The target is a PIN domain nuclease from an Acidobacteriota bacterium.

Target sequence (residues written without a prefix): MRFLVDTSVLLWSTAEEHKLNPRAKELLSSQSSELFLSAASAWEIAIKYALGILKLHASPELYIPEVLSAMDIHALGISLVHAIDAGKLPQHHRDPFDRMLVAQANTEQMVLLTADRIFEKYRVEQVFCGK

Starting antibody Fv (heavy chain H:, light chain L:, each numbered sequentially): VH: EVQLVQSGPELKKPGASVKVSCKASGYTLRLRGINWVRQAPGQGLEWMGWIRKSNSASTYADDFKGRFVFSLDTSVSTAYLQISSLKAEDTAVYYCERAAFAGNWGQGTLVTVSS VL: DIQVTQSPSSLSASVGDRVTITCITSTDTKVVANWYQQKPGKVPKLLISGTSLLQPGVPSRFSGSGSGTDFTLTISSLQPEDVATYYCLQYSLSSRTFGQGTKVEIK

The two are predicted to dock like this:
Amino acid sequence: MRFLVDTSVLLWSTAEEHKLNPRAKELLSSQSSELFLSAASAWEIAIKYALGILKLHASPELYIPEVLSAMDIHALGISLVHAIDAGKLPQHHRDPFDRMLVAQANTEQMVLLTADRIFEKYRVEQVFCGK
Amino acid sequence: EVQLVQSGPELKKPGASVKVSCKASGYTLRLRGINWVRQAPGQGLEWMGWIRKSNSASTYADDFKGRFVFSLDTSVSTAYLQISSLKAEDTAVYYCERAAFAGNWGQGTLVTVSS
Amino acid sequence: DIQVTQSPSSLSASVGDRVTITCITSTDTKVVANWYQQKPGKVPKLLISGTSLLQPGVPSRFSGSGSGTDFTLTISSLQPEDVATYYCLQYSLSSRTFGQGTKVEIK
């Protein structure tokens, strides 16, 4: 099954695994799971790191490739279709990164792994990974 | 919780081979690989390299290219370090460590090479 | 591979002293430092990652700093349980190198 990992789930999986529920740990660990990280999430990480809001084990240009390689996570680029579809989504909140993840998950037929219940307001297949 | 349990101590003669195991629980090795670190008696730590994803996804430090081979068996959640053509200077404690900033270490495996 | 110079190689200090250990890398190609503590007969323990990120359960008297090529571990008030050898690990995308270690003892 193909999963799109949101930013918080990625960060928790590397530094704060105790925040993940058992279902999330199972899906992230399963050999049958094909995991993806959006370029939108990488961009969000880089922005928050540059602002000093997010602390990481290394700068994003080292952290992100290291984690993707170590956790067998595939990079997912942003296409024009993804961007256009994200722009059509209802604005339940102001976070453009979250709307991009919804658009990509729907277009690519992926299940979103998320720690944020705001995604329940969107029409997207998802698994809640928090507690 | 994540635990790394290594195989017991080995006593070998020069020219032999040894295979050290590192069994993981609490995560899948295929999703987060393993660093290997060596410590000769009375000496410091040396990063040997790491293995990620599959048996073909290994990176070796320069001094460990050749006789040292990392492998994974995900069916039993176990990483392996194989050392061929053992030399006396291979006498050391060998540690496995969970990759990607995890900080989980195995207890170490002493390999002694003597005639 | 990255060349790493850790100093001092050993030190002896009194309980309560400030202790500083330095790591200098041969390159500034986006390296960071991790700091490890190894007590006699024990496995290494990660204290600080990403140059300054204190790991859970590590006492607040430990701190890390640095940028570019120069990195420092500080123990603000040395305690008896801090007797250990300390290692920096300098790393980049292609390479990882431990410093030679600093043995810390109580006078």
């Amino acid at each position: 099954m193909r999963f799109l990992v949101d930013t918080s789930v990625l960060l928790w999986s590397t530094a704060e695994e105790h925040k993940l529920n058992p279902r999330a740990k199972e899906l992230l660990s399963s050999q049958s799971s094909e995991l993806f990280l959006s370029a939108a999430s990488a961009w969000e990480i880089a922005i928050k790191y540059a602002l000093g809001i997010l602390k990481l084990h290394a700068s994003p240009e080292l952290y992100i490739p290291e984690v993707l390689s170590a956790m067998d996570i595939h990079a997912l680029g942003i296409s024009l279709v993804h961007a256009i579809d994200a722009g059509k989504l209802p604005q339940h909140h102001r976070d453009p990164f979250d709307r991009m993840l919804v658009a990509q998950a729907n277009t690519e037929q992926m299940v979103l792994l998320t720690a944020d219940r705001i995604f329940e307001k969107y029409r997207v297949e998802q698994v809640f990974c928090g507690k | 919780e994540v635990q790394l349990v290594q195989s017991g101590p080995e006593l070998k003669k020069p020219g032999a081979s040894v295979k050290v195991s590192c069994k993981a629980s609490g995560y899948t090795l295929r999703l987060r690989g393993i660093n290997w670190v060596r410590q000769a008696p009375g000496q410091g730590l040396e990063w040997m390299g790491w293995i990620r994803k599959s048996n073909s996804a290994s990176t070796y430090a320069d001094d460990f290219k050749g006789r040292f081979v990392f492998s994974l068996d995900t069916s039993v959640s176990t990483a392996y370090l194989q050392i061929s053509s053992l030399k006396a200077e291979d006498t050391a404690v060998y540690y496995c460590e969970r990759a990607a900033f995890a900080g989980n270490w195995g207890q170490g495996t002493l390999v002694t090479v003597s005639s | 591979d990255i060349q790493v110079t850790q100093s001092p190689s050993s030190l002896s200090a009194s309980v309560g002293d400030r202790v500083t250990i330095t790591c200098i890398t041969s390159t500034d190609t986006k390296v960071v430092a991790n700091w490890y503590q190894q007590k006699p007969g024990k496995v290494p323990k990660l204290l600080i990652s990403g140059t300054s990120l204190l790991q859970p359960g590590v006492p607040s008297r430990f701190s890390g700093s640095g940028s570019g090529t120069d990195f420092t571990l500080t123990i603000s008030s040395l305690q008896p349980e801090d007797v250990a050898t300390y290692y920096c690990l300098q790393y980049s995308l292609s390479s990882r190198t431990f410093g030679q270690g600093t043995k810390v003892e109580i006078k």

All structures here are computed, and every change in binding reflects how a structure prediction model rates the interface, not a measurement.

Problem: What happens with threonine in place of H:Leu31, tyrosine in place of H:Lys53 and lysine in place of H:Arg98?

Solution: Computed binding goes down sharply, leaving no reliable pose. Originally, H:Leu31 in CDR-H1 rests on helical Leu28 and Ser29, H:Lys53 in CDR-H2 meets Asp72, and H:Arg98 in CDR-H3 forms a salt bridge with Glu17. With all three changed, none can be singled out.

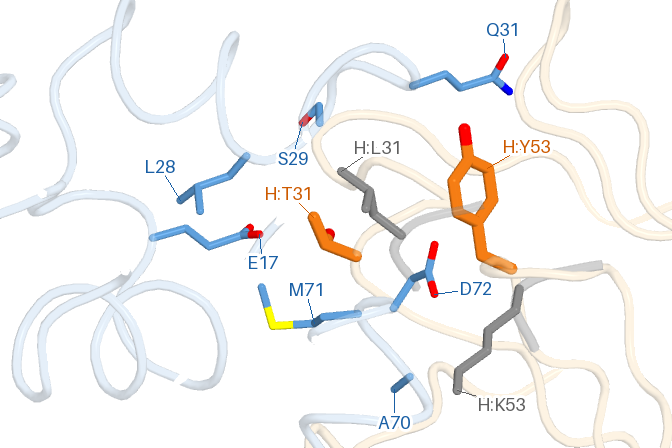
Threonine at H:31 and tyrosine at H:53 near Leu28, Ser29 and Asp72, with old side chains gray, new ones orange and target residues blue. The close-ups each come from a single predicted structure, whose polar contacts are dashed; the discussion ignores those that don't recur across predictions.

Problem: What about aspartate in place of H:Thr28, glutamate in place of H:Leu31 and tyrosine in place of L:Arg96?

Solution: Computed binding falls steeply, and the model cannot place the antibody with confidence. Two acids replace neutral residues lying against Leu28 and Ser29, while tyrosine cannot reproduce the salt bridge from L:Arg96, in CDR-L3, to Glu66. Either mismatch could contribute.

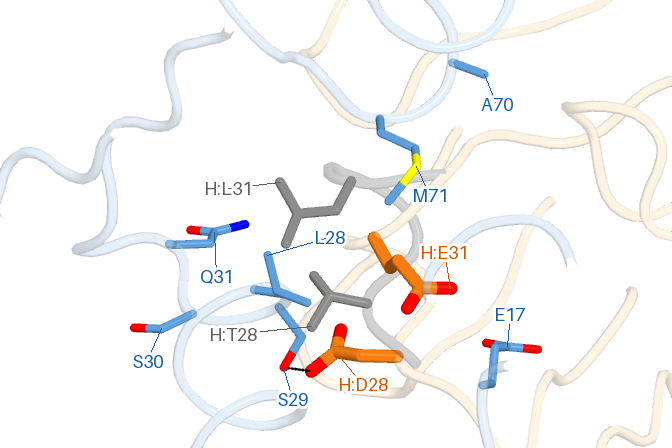
Aspartate at H:28 and glutamate at H:31 near Glu17, Leu28 and Ser29.

Problem: How does a variant fare with isoleucine in place of L:Leu53, phenylalanine in place of L:Leu93 and valine in place of L:Arg96?

Solution: Down goes computed binding, a long way, with no dependable pose. L:Leu53 originally touches Lys55, and L:Leu93 covers Leu62 and Pro65. Both positions stay hydrophobic, so losing the charge opposite Glu66 is a plausible, unproven cause.

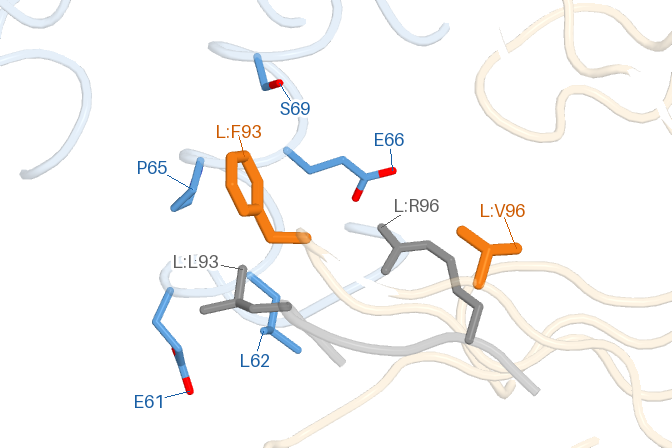
Phenylalanine at L:93 and valine at L:96 near Leu62, Pro65 and Glu66.

Problem: What follows from glycine in place of H:Arg30, arginine in place of H:Lys53 and glycine in place of H:Ser54?

Solution: Computed binding goes up greatly, making this variant the current lead. The pose shifts. Where lysine only leaned on Asp72, H:Arg53 forms a salt bridge with it, lies against Ser29 and Leu35, and hydrogen-bonds to the backbone of Ser30, Ser33, Met71 and Asp72. Arginine's several hydrogen-bond donors suit such a cluster of carbonyls.

H:30 gives up its contact with Gln31, and both glycines only graze the target, though they may allow the shift. Glu17 trades its salt bridge with H:Arg98 for hydrogen bonds with H:Thr28.

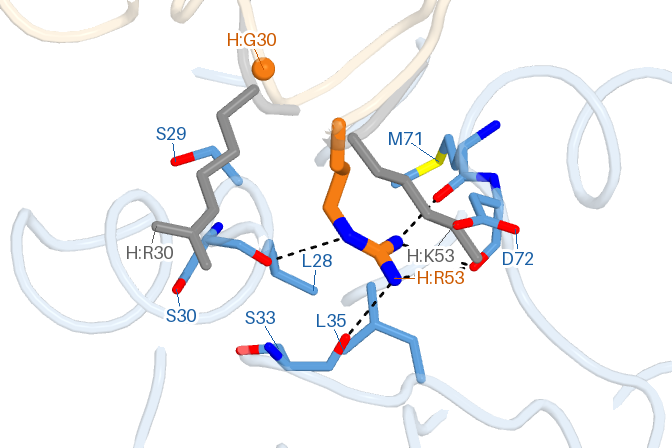
Arginine at H:53 and glycine at H:30 near Ser30, Ser33 and Asp72, with the old binder laid onto the new pose.

Problem: Does anything change with serine in place of H:Gly30 and lysine in place of L:Arg96?

Solution: Computed binding drops far below the current lead's. Yet lysine keeps the Glu66 salt bridge, and serine, like glycine, hardly meets the target. Elsewhere, H:Arg52 gains contact with Ser69, while H:Gly33 loses its backbone hydrogen bond to Ala70. CDR-H1 may be disturbed, but the contacts do not fully explain the drop.

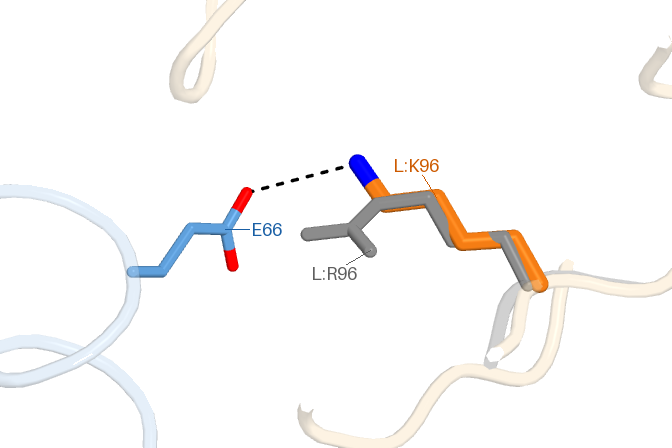
Lysine at L:96 beside Glu66, with the old binder laid onto the new pose.

Problem: Where do we land with isoleucine in place of H:Leu31, alanine in place of L:Val32 and threonine in place of L:Leu53?

Solution: Computed binding goes up, and this becomes the current lead. H:Ile31 keeps leucine's contacts with Glu17 and Leu28 and adds Lys25 and Ser29. The smaller light-chain residues still touch Leu62 and His57, respectively. His57 also gains hydrogen bonds with L:Ser49 and L:Gln55, and H:Ala100 reaches Val67. Trimming may let the surfaces settle closer, though no swap is tested alone.

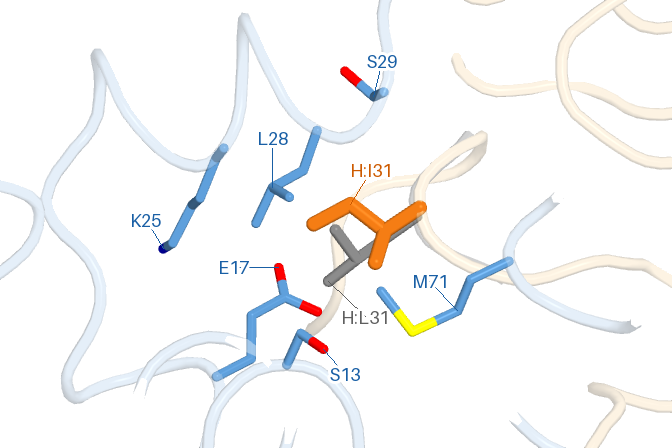
Isoleucine at H:31 among Glu17, Lys25, Leu28 and Ser29.

Problem: What comes of phenylalanine in place of H:Ile31 and arginine in place of H:Ala100?

Solution: The result is a large fall in computed binding, without a trustworthy pose. Both swaps add bulk at existing contacts. Alanine in CDR-H3 sits against hydrophobic Val67, where a long, charged arginine may fit poorly.

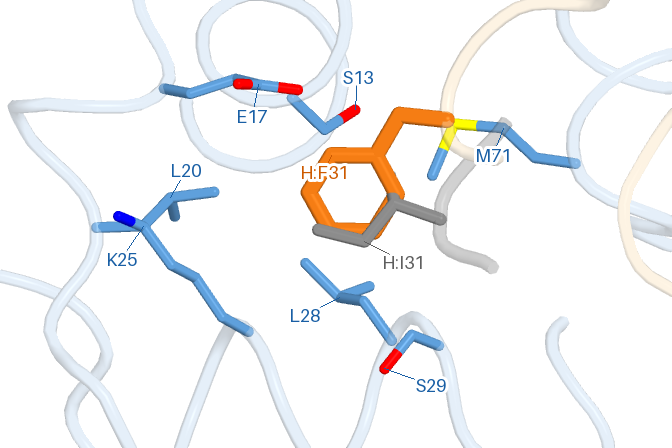
Phenylalanine at H:31 near Glu17, Lys25 and Leu28.

Problem: And with tyrosine in place of H:Ile31, leucine in place of H:Arg53 and serine in place of H:Phe101?

Solution: Computed binding plunges, and no convincing pose emerges. Leucine cannot supply arginine's hydrogen bonds or charge. Serine is too small to cover His57, Ala58, Tyr63 and Glu66 as H:Phe101 does. Those losses could suffice, whatever tyrosine does.

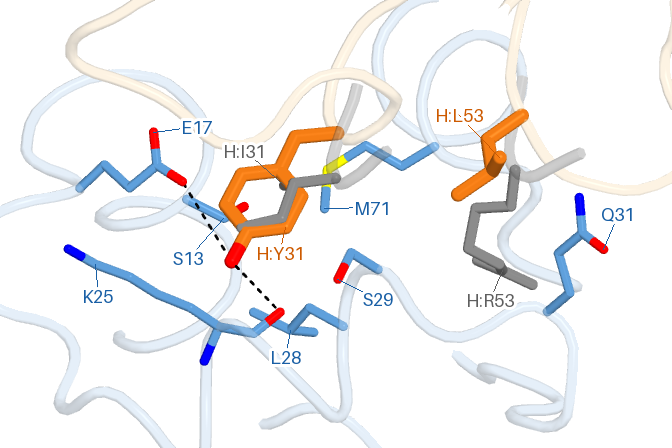
Tyrosine at H:31 and leucine at H:53 near Leu28, Ser29 and Met71.

Problem: What is the effect of proline in place of H:Ile31, tyrosine in place of H:Arg53 and isoleucine in place of H:Ala99?

Solution: Computed binding goes down heavily, and the pose is uncertain. Tyrosine cannot match arginine's polar network, proline restricts the CDR-H1 backbone, and isoleucine enlarges a residue that only brushes Ala70. Any of these might be responsible.

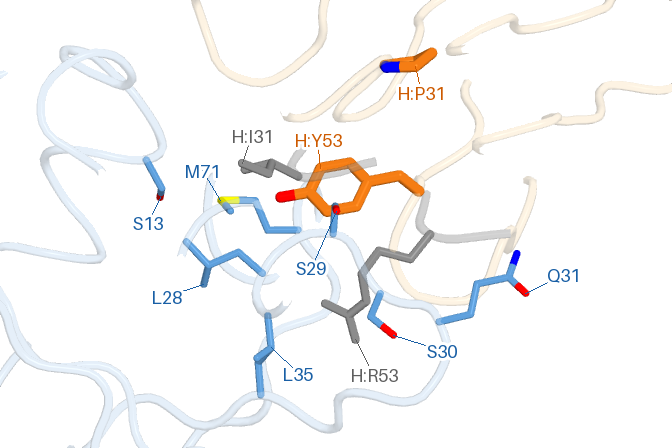
Proline at H:31 and tyrosine at H:53 near Leu28, Ser30 and Leu35.

Problem: What do we get from phenylalanine in place of H:Ile31, asparagine in place of H:Gly54 and glutamine in place of H:Arg98?

Solution: Computed binding ends up much lower. Yet phenylalanine keeps isoleucine's contacts and adds Ser13 and Leu20, while asparagine hydrogen-bonds to Asp72. H:98 has no lasting contact before or after, and H:Ala100 leaves Val67. The contacts explain little here: touching more of the target need not mean fitting it better.

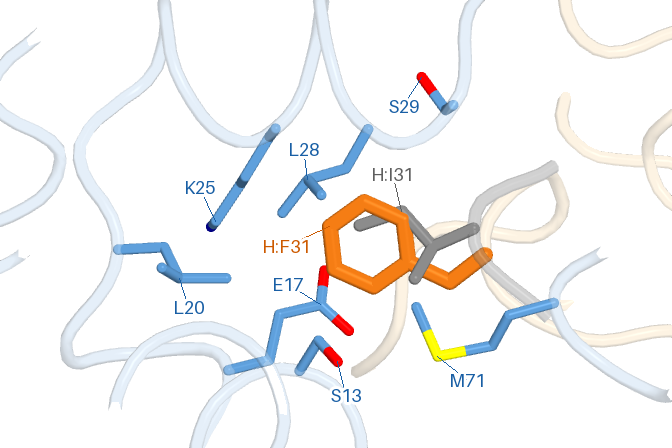
Phenylalanine at H:31 among Ser13, Leu20 and Leu28.

Problem: How about leucine in place of H:Arg32, tyrosine in place of L:Pro56 and isoleucine in place of L:Leu93?

Solution: Computed binding holds about level, so the current lead stays. H:Leu32 still touches Thr14, exchanging a hydrogen bond to its backbone for contact with Met71. L:Ile93 leaves Pro65 and skims Ser69, L:56 remains unengaged, and H:Ala100 loses Val67. These changes may be minor or may cancel.

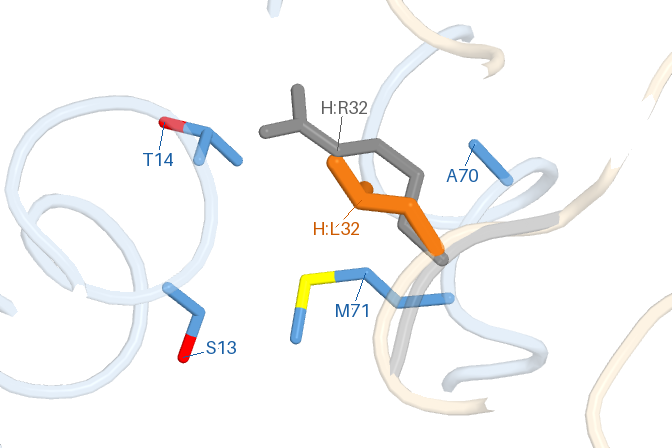
Leucine at H:32 near Thr14 and Met71.

Problem: What results from alanine in place of H:Gly33 and arginine in place of L:Gln55?

Solution: Up goes computed binding, and both swaps join the current lead. H:Ala33 preserves the backbone hydrogen bond to Ala70 and adds a methyl group against it. L:Arg55, in CDR-L2, keeps glutamine's hydrogen bond to His57 and also lies against that loop residue. Adding packing while preserving bonds plausibly outweighs the contacts lost between H:Ile31 and Lys25 and between H:Arg53 and Asp72.

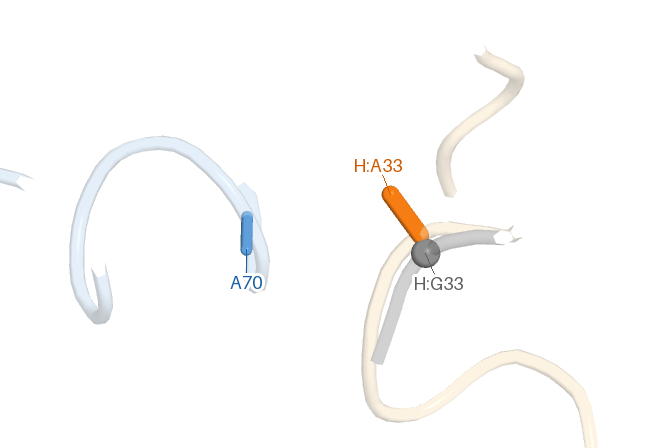
Alanine at H:33 beside Ala70.

Problem: What if we put leucine in place of H:Ile31, alanine in place of L:Thr51 and serine in place of L:Leu93?

Solution: Computed binding barely moves, and the current lead is kept. Leucine retains Leu28 and Ser29 and adds Glu17, suggesting either aliphatic residue serves. L:51 loses a faint touch on Leu62, L:Ser93 leaves Pro65, and L:Thr53 gains a hydrogen bond to the His57 backbone. The Pro65 contact again looks dispensable.

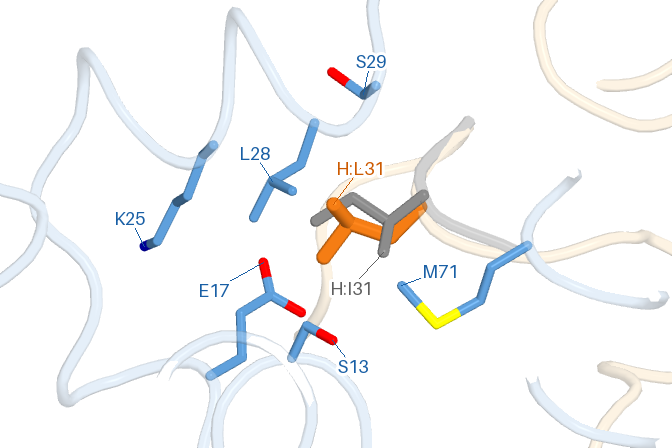
Leucine at H:31 near Glu17, Leu28 and Ser29.

Problem: What happens with aspartate in place of H:Ile31 and leucine in place of L:Arg55?

Solution: Computed binding goes down. Aspartate loses Leu28 and brings a negative charge close to Glu17, which switches from hydrogen bonds with H:Thr28 to a salt bridge with H:Arg32. L:Leu55 loses hold of His57. Charge repulsion and the lost histidine contact may both contribute.

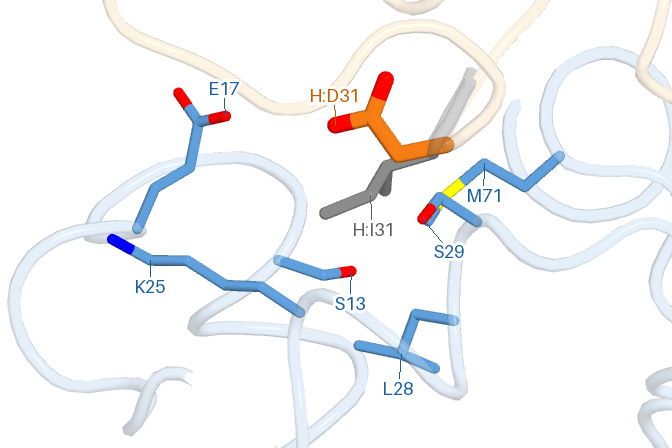
Aspartate at H:31 near Glu17, Leu28 and Ser29.

The best design overall is therefore the variant that introduces H:Ala33 and L:Arg55, also carrying H:Gly30, H:Ile31, H:Arg53, H:Gly54, L:Ala32 and L:Thr53. Its interface is confidently predicted, with computed binding far above the start.

Final sequence: VH: EVQLVQSGPELKKPGASVKVSCKASGYTLGIRAINWVRQAPGQGLEWMGWIRRGNSASTYADDFKGRFVFSLDTSVSTAYLQISSLKAEDTAVYYCERAAFAGNWGQGTLVTVSS VL: DIQVTQSPSSLSASVGDRVTITCITSTDTKVAANWYQQKPGKVPKLLISGTSTLRPGVPSRFSGSGSGTDFTLTISSLQPEDVATYYCLQYSLSSRTFGQGTKVEIK

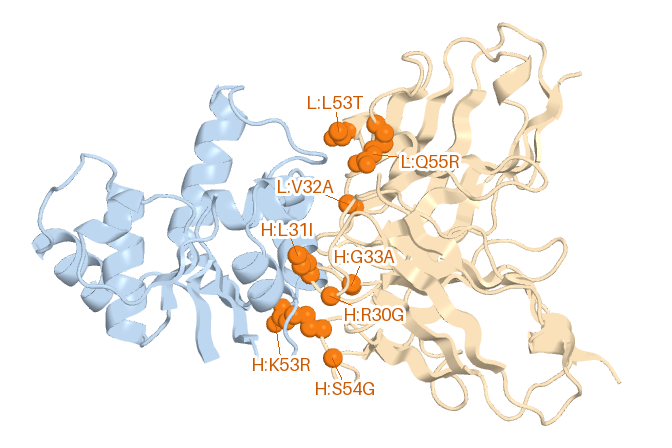
The final complex, with the target pale blue, the binder pale orange and side chains that differ from the start as orange spheres.

What does this target want? Since swaps always come in groups, each preference is an inference. The predictions favor arginine at H:53 for the backbone around Ser30, Ser33 and Asp72, with H:Arg52 pairing with Asp72 and L:Arg96 with Glu66. They favor isoleucine or leucine at H:31 against Leu28, H:Thr28 bonding to Glu17, and small alanines at H:33 and H:100 against Ala70 and Val67. Around His57, they favor the ring of H:Phe101 and a long hydrogen-bond donor at L:55. H:32 and L:93 appear more tolerant.

The predictions disfavor variants that put acids, aromatics or proline at H:31, replace H:Arg53 or L:Arg96, enlarge H:Ala100, or give up the glycines at H:30 and H:54.